# Side-chain edits in a minibinder against an RIIa domain-containing protein

The starting design is a three-helix, 66-residue minibinder modelled against an RIIa domain-containing protein from Saprolegniaceae. All structures and binding outcomes here are computed, with no affinity measurements behind them.

Target sequence: MTTAGRDAKDLLITTKRAIVTKVQTRHKANETFLQHDLENDYDYMVKTTDPIFADALEAIVQHKPEQVASYLADFMVGGEIDLMKFKRSQLQTQFYFDRKVRDVMSLAIGAVIQDRPTDVRAYLADFFQKRSNDY

Starting design: SDDLIELAREIVELGREVIRRAGEMSEEEKAEVVKYVKRGIYDVMYLVRNDPDIRKELFDVLIRLN

Predicted complex (target, then binder):
């Protein structure tokens, strides 16, 4: 292991240890405010939600609909989406993502973590439909 | 709370460091570190939802780690 490789490894191991410690400490300190066990949030999200979000993000940046939440609601329902229904944004993709997508998708992730739905697609279809006038 | 926002900020900075140094790690090291950073993100995302800036920064890191 070279000196540069060892320095990076040592830094990342120290940082990994620090984040694990801090997350566990914060969860213990706030345990009375949390109504459920957050220990397995990673396992739940990776199994149920990460693939859905990966597919949704790919679709949203490809088509860039102006009505983001309405499009995502239809996306989560599944089946064929009528692209004639959704006007394409003229923003360049990075600006489109930053201005139109990040806010509602980050809210959706938090909501799924909190509510732990069994059917994540159906939950997200409803989540985005309720926000179709705001996003 | 402010303590949770500070923790979330530290997780964002860790995620950015992982992304910046990805080329210095083996694929196995990257996968393990990414797992822990994602665990941190998921553990705090709902709790900090009322701060849109940090929530969006956590999301951006999450996307870049995937």
């Amino acid at each position: 292991m070279t000196t540069a490789g060892r320095d990076a490894k040592d830094l990342l191991i120290t940082t990994k240890r620090a984040i694990v410690t801090k997350v566990q400490t914060r969860h213990k300190a706030n345990e009375t405010f949390l109504q459920h066990d957050l220990e397995n949030d990673y396992d739940y999200m990776v199994k149920t939600t990460d693939p859905i979000f990966a597919d949704a993000l790919e679709a949203i940046v490809q088509h860039k609909p102006e009505q983001v939440a309405s499009y995502l609601a239809d996306f989560m329902v599944g089946g064929e989406i009528d692209l004639m229904k959704f006007k394409r944004s003229q923003l360049q993709t990075q600006f489109y993502f930053d201005r139109k997508v990040r806010d509602v998708m980050s809210l959706a992730i938090g909501a799924v973590i909190q509510d732990r739905p069994t059917d994540v697609r159906a939950y997200l279809a409803d989540f985005f439909q309720k926000r179709s006038n705001d996003y | 709370s402010d303590d949770l926002i500070e923790l979330a900020r530290e997780i964002v900075e860790l995620g950015r460091e992982v992304i910046r140094r990805a080329g210095e790690m083996s694929e196995e090291e990257k996968a393990e570190v990414v797992k822990y950073v994602k665990r941190g993100i998921y553990d705090v995302m709902y709790l900090v939802r009322n701060d849109p800036d940090i929530r969006k920064e956590l999301f951006d890191v999450l996307i870049r780690l995937n």

Binder helix 1 lies along the target from Leu11 to Arg26. Helix 2 sets Lys38 and Tyr42 against target Asp50, while helix 3 brings Arg55 to target Asp103 and Phe59 to a largely hydrophobic patch. Each candidate is built on and compared with the working design, the best so far.

## 1. Candidate L4K, Y36L, Y42L, F59L

Following L4K, Y36L, Y42L and F59L, predicted binding is greatly reduced. No reliable pose emerges. Three aromatic rings go at once: binder Tyr36 rested on target Lys16, Tyr42 hydrogen-bonded to target Asp50, and Phe59 covered the patch around target Phe97. Leucine offers less surface and no hydroxyl, but the blame cannot be apportioned.

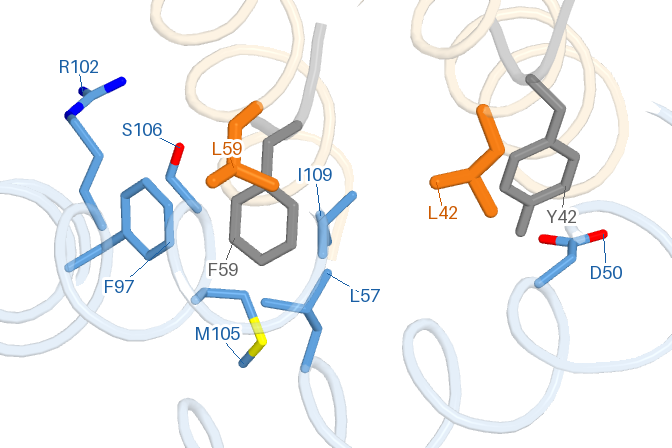
F59L and Y42L near target Asp50, Phe97 and Ile109, with old side chains gray, new ones orange and target residues blue. Only one of the repeated predictions is pictured each time, with dashes for its possible hydrogen bonds; the discussion ignores those that don't recur across predictions.

## 2. Candidate R55K

In silico, R55K should sharply lower affinity for the target. Arg55, on helix 3, forms a salt bridge with target Asp103, hydrogen-bonds to Ser106 and lies against Leu107. Lysine keeps the charge, yet the complex cannot be modelled with confidence. Arginine's broad guanidinium group probably serves both polar partners better than a single amine.

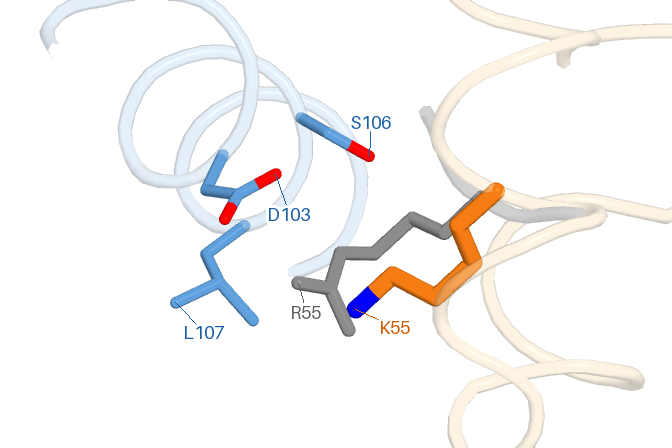
R55K beside target Asp103, Ser106 and Leu107.

## 3. Candidate I11V, E32A, M45L, Y46L

The I11V, E32A, M45L, Y46L variant probably binds far less strongly, by computation. Its placement is uncertain. Binder Ile11 and Glu32 had no persistent target contact, whereas Met45 touched target Ile109 and Tyr46 met target Gly110 and Gln114. The latter two edits are therefore plausible causes, though neither is isolated.

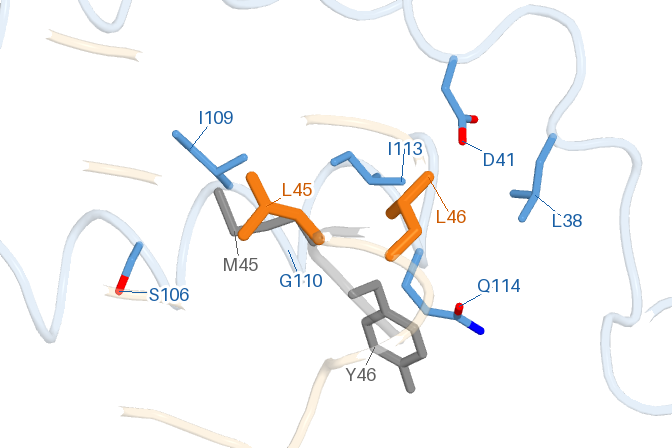
Y46L and M45L, overlaid on the earlier pose, near target Ile109, Gly110 and Gln114.

## 4. Candidate K56Q

Summary for K56Q: a predicted improvement. On helix 3, glutamine lies against target Arg102 and Asp103, as lysine did. Removing a positive charge beside Arg102 may help, although the binder also shifts, and its Leu14 and Phe59 lose target Ile19 and Leu57, respectively. K56Q enters the working design.

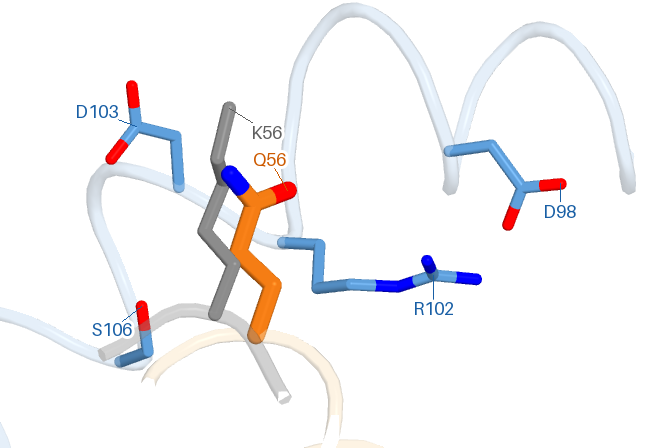
K56Q beside target Arg102 and Asp103.

## 5. Candidate L4Y

According to the prediction, the L4Y variant binds about as well as the working design. Near the start of helix 1, Leu4 only grazes target Arg26; tyrosine leans on it and hydrogen-bonds to its backbone. Binder Asp3 also gains a salt bridge to Arg26. These peripheral additions bring no evident benefit, and Leu4 stays.

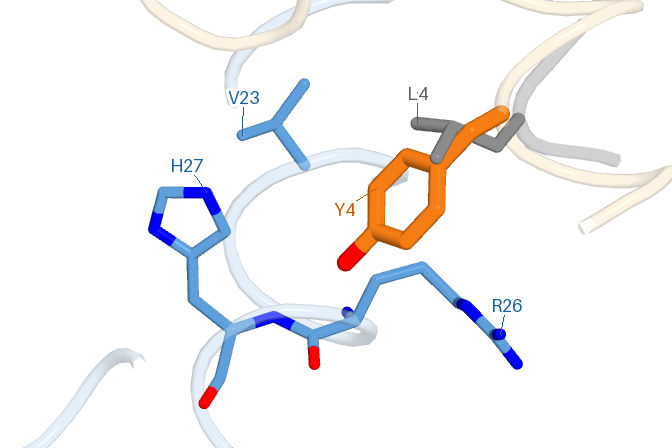
L4Y near target Val23, Arg26 and His27.

## 6. Candidate L47Y

Here L47Y is examined. Modelled binding is enhanced by it. Neither side chain at this helix 2 position touches the target consistently, so direct contacts do not explain the gain. Nearby, binder Met45 and Tyr46 exchange target Gly110 for Ile113, and Tyr46 reaches target His36, suggesting that the helix settles differently. L47Y is carried forward.

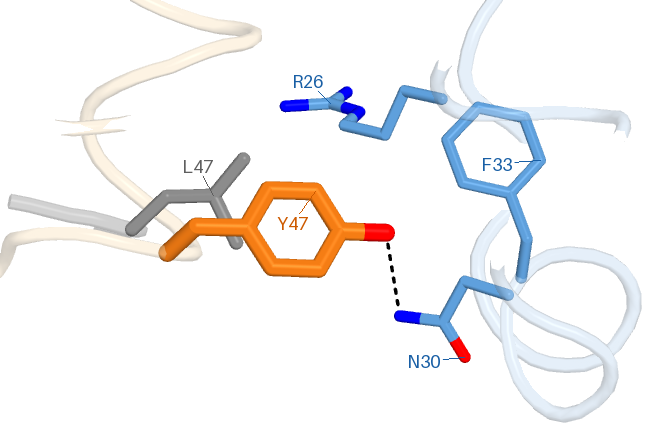
L47Y near target Arg26, Asn30 and Phe33.

## 7. Candidate Y42D

Following Y42D, predicted binding is drastically reduced. No dependable pose remains. The binder's Tyr42 nestles against target Tyr42, Met45 and Ile113 and hydrogen-bonds to Asp50. Aspartate removes the ring and would bring a negative charge toward that acid, so lost packing and repulsion may both contribute.

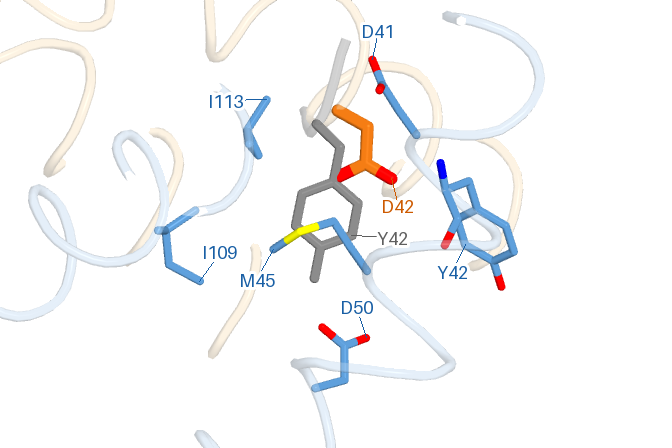
Y42D, overlaid on the earlier pose, among target Tyr42, Met45, Asp50 and Ile113.

## 8. Candidate L4F, R21H, K38Q, L62A

In silico, L4F, R21H, K38Q and L62A together should greatly lower affinity. The model cannot place this binder reliably. Its Leu4, Arg21 and Leu62 only brushed the target, but Lys38 lay on target Tyr42 and formed a salt bridge with Asp50. Neutral glutamine cannot make that bridge, a possible cause that is not tested separately.

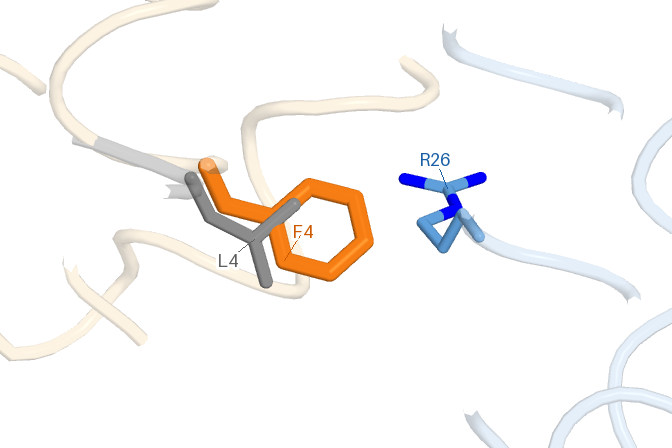
L4F, overlaid on the earlier pose, beside target Arg26.

## 9. Candidate D43E

The D43E variant probably binds less strongly, as modelled. The longer helix 2 side chain trades target Val23 for Phe33, keeps Leu38 and remains close to the like charge of Asp41. Binder Arg49 also loses its packing against target Gly110 and Gln114. Extra length apparently disturbs the fit without relieving the repulsion.

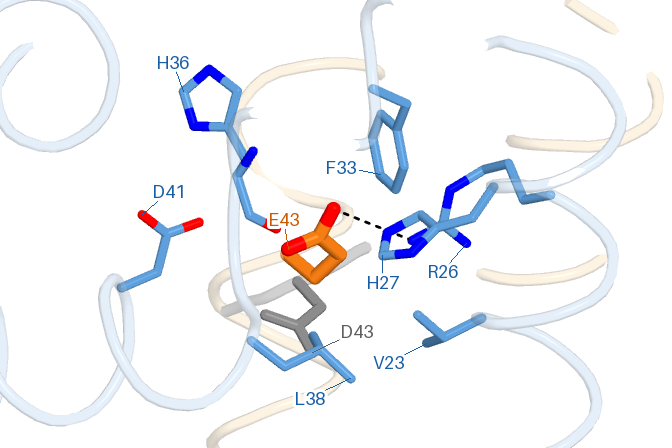
D43E among target Val23, Phe33, Leu38 and Asp41.

## 10. Candidate V18M, R39I, V44E, R49N

Summary for V18M, R39I, V44E and R49N: a predicted setback. Binder Glu44 gains a salt bridge to target Arg26, and Ile39 adds contact with target Leu38, while Met18 makes no lasting contact. In the binder's loop, Arg49 hydrogen-bonded to target Gln114, which the shorter asparagine merely skims. That loss may outweigh the gains, but the effects are entangled.

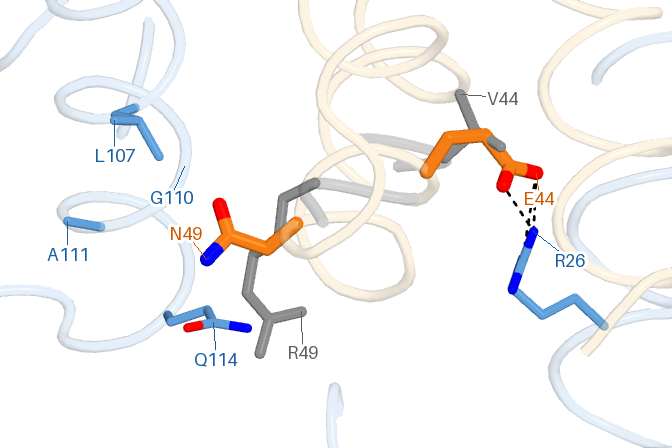
R49N and V44E with target Arg26, Gly110 and Gln114.

## 11. Candidate E17W

According to the prediction, the E17W variant binds worse than the working design. Glu17, on helix 1, scarcely reaches target Leu11, whereas tryptophan rests on both Ala8 and Leu11. Binder Glu32 loses target Leu12, but the contacts give no clear explanation. More buried surface need not mean a better design.

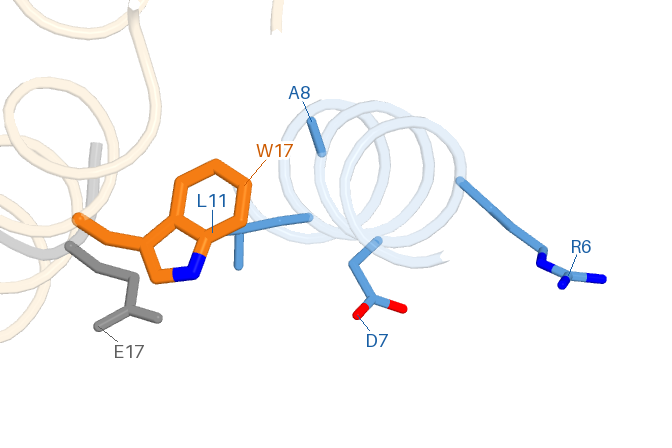
E17W near target Ala8 and Leu11.

## 12. Candidate E10S, E32H, M45V, Y47R

Here E10S, E32H, M45V and Y47R are examined. Computed binding is severely diminished by them, and no convincing pose is found. Binder Glu32 had a salt bridge to target Lys16, which histidine is unlikely to keep. Valine has less reach than Met45 toward target Ile109 and Ile113, and the favorable Tyr47 is also gone. Any of these could contribute.

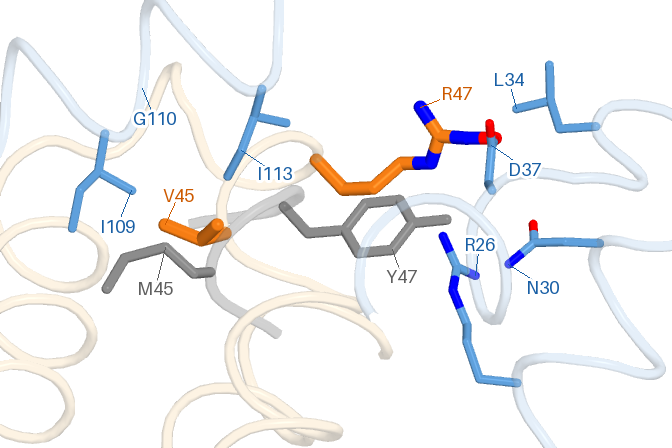
Y47R and M45V with target Arg26, Asn30, Ile109 and Ile113.

## 13. Candidate M25L, D43F, R49D, Q56E

Following M25L, D43F, R49D and Q56E, predicted binding is much reduced. Binder Leu25 adds target Leu11, and Phe43 removes the like-charge pairing with target Asp41. However, binder Asp49 loses the hydrogen bond to target Gln114, and Glu56 puts a negative charge beside target Asp103. The two new acids are plausible liabilities, though neither is tested alone.

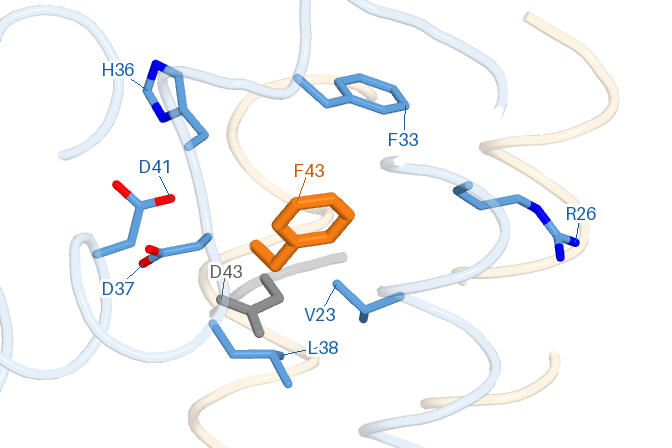
D43F among target Val23, His36, Leu38 and Asp41.

## 14. Candidate Y47F

In silico, Y47F should lower affinity for the target. Phenylalanine settles against target Arg26 and Asn30, where tyrosine made no persistent contact, while binder Ile11 loses target Ile19. Since tyrosine outperforms both leucine and phenylalanine, its hydroxyl seems useful, although the contacts do not reveal how.

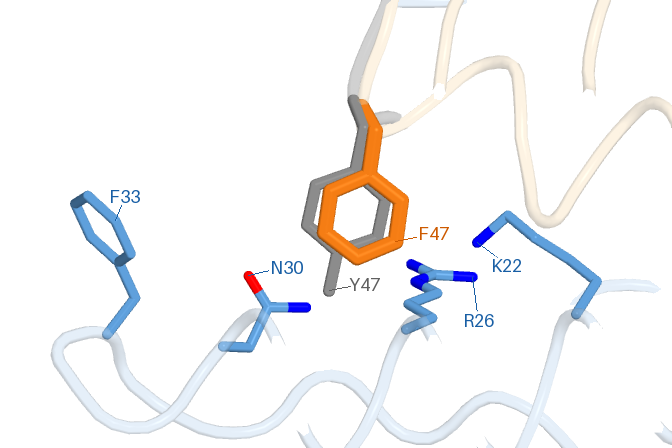
Y47F near target Arg26, Asn30 and Phe33.

## 15. Candidate F59L

The F59L variant probably binds far less strongly, according to the model. Binder Phe59 sits among target Phe97, Arg102, Met105, Ser106 and Ile109; with leucine, no trustworthy pose survives. Hydrophobicity alone seems insufficient without the large, flat ring. This edit could by itself account for the outcome of candidate 1.

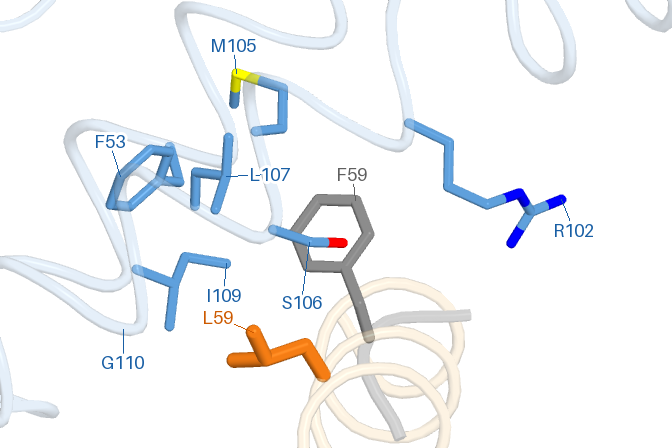
F59L among target Arg102, Met105, Ser106 and Ile109.

## 16. Candidate I11W, V33L, M45F, Q56Y

Summary for I11W, V33L, M45F and Q56Y: a predicted improvement. Binder Phe45 keeps target Ile109 and Ile113 and extends over Ser106 and Gly110. Binder Tyr56 retains target Arg102 and Asp103 and adds a hydrogen bond to the latter. The pose shifts, and binder Trp11 and Leu33 lack their predecessors' contacts with target Ile19 and Leu12. The rings at 45 and 56 may drive the gain, but no edit is isolated. All four are kept.

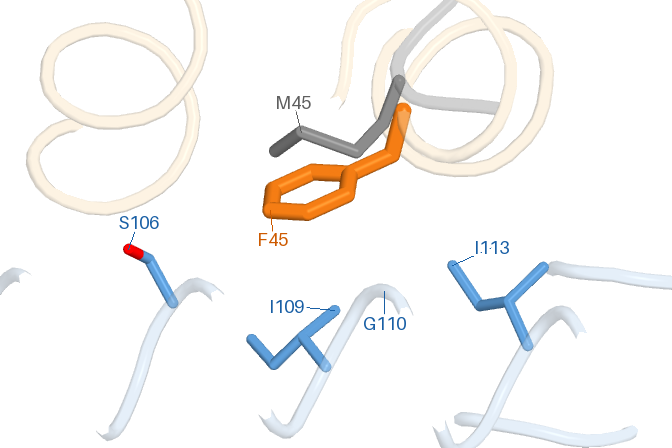
M45F against target Ser106, Ile109, Gly110 and Ile113.

## The resulting design

Candidate 16 is the best overall, with a confidently modelled interface and predicted binding far better than at the start. Its net edits are I11W, V33L, M45F, L47Y and K56Y.

Final design: SDDLIELAREWVELGREVIRRAGEMSEEEKAELVKYVKRGIYDVFYYVRNDPDIRYELFDVLIRLN

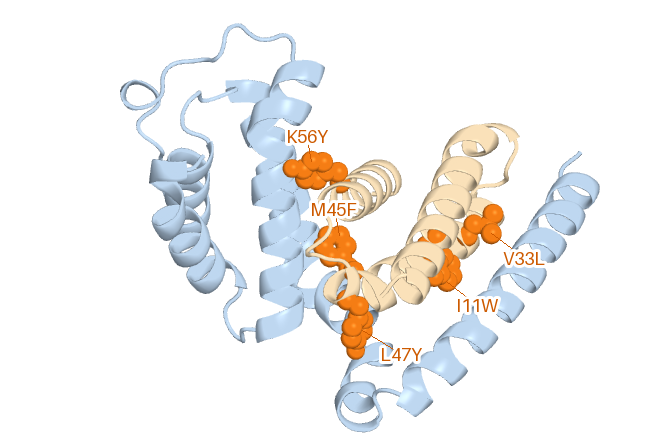
The final complex, with the target pale blue, the binder pale orange and side chains that differ from the start as orange spheres.

## What the predictions favor

The predictions favor an interface carried by binder helices 2 and 3. The clearest preferences are tyrosine at 42, packing on the target and hydrogen-bonding to its Asp50; arginine at 55, engaging target Asp103 and Ser106; and phenylalanine at 59, filling the patch between target Phe97 and Ile109.

An uncharged side chain capable of hydrogen bonding suits position 56, and tyrosine suits 47. Evidence from combined edits alone supports a large hydrophobic residue at 45 and keeping Lys38, Tyr46 and Arg49.

The binder edits most worth avoiding are Y42D, R55K and F59L, followed by D43E and Y47F. Added bulk on helix 1 brings no predicted benefit at position 4 and a penalty at 17.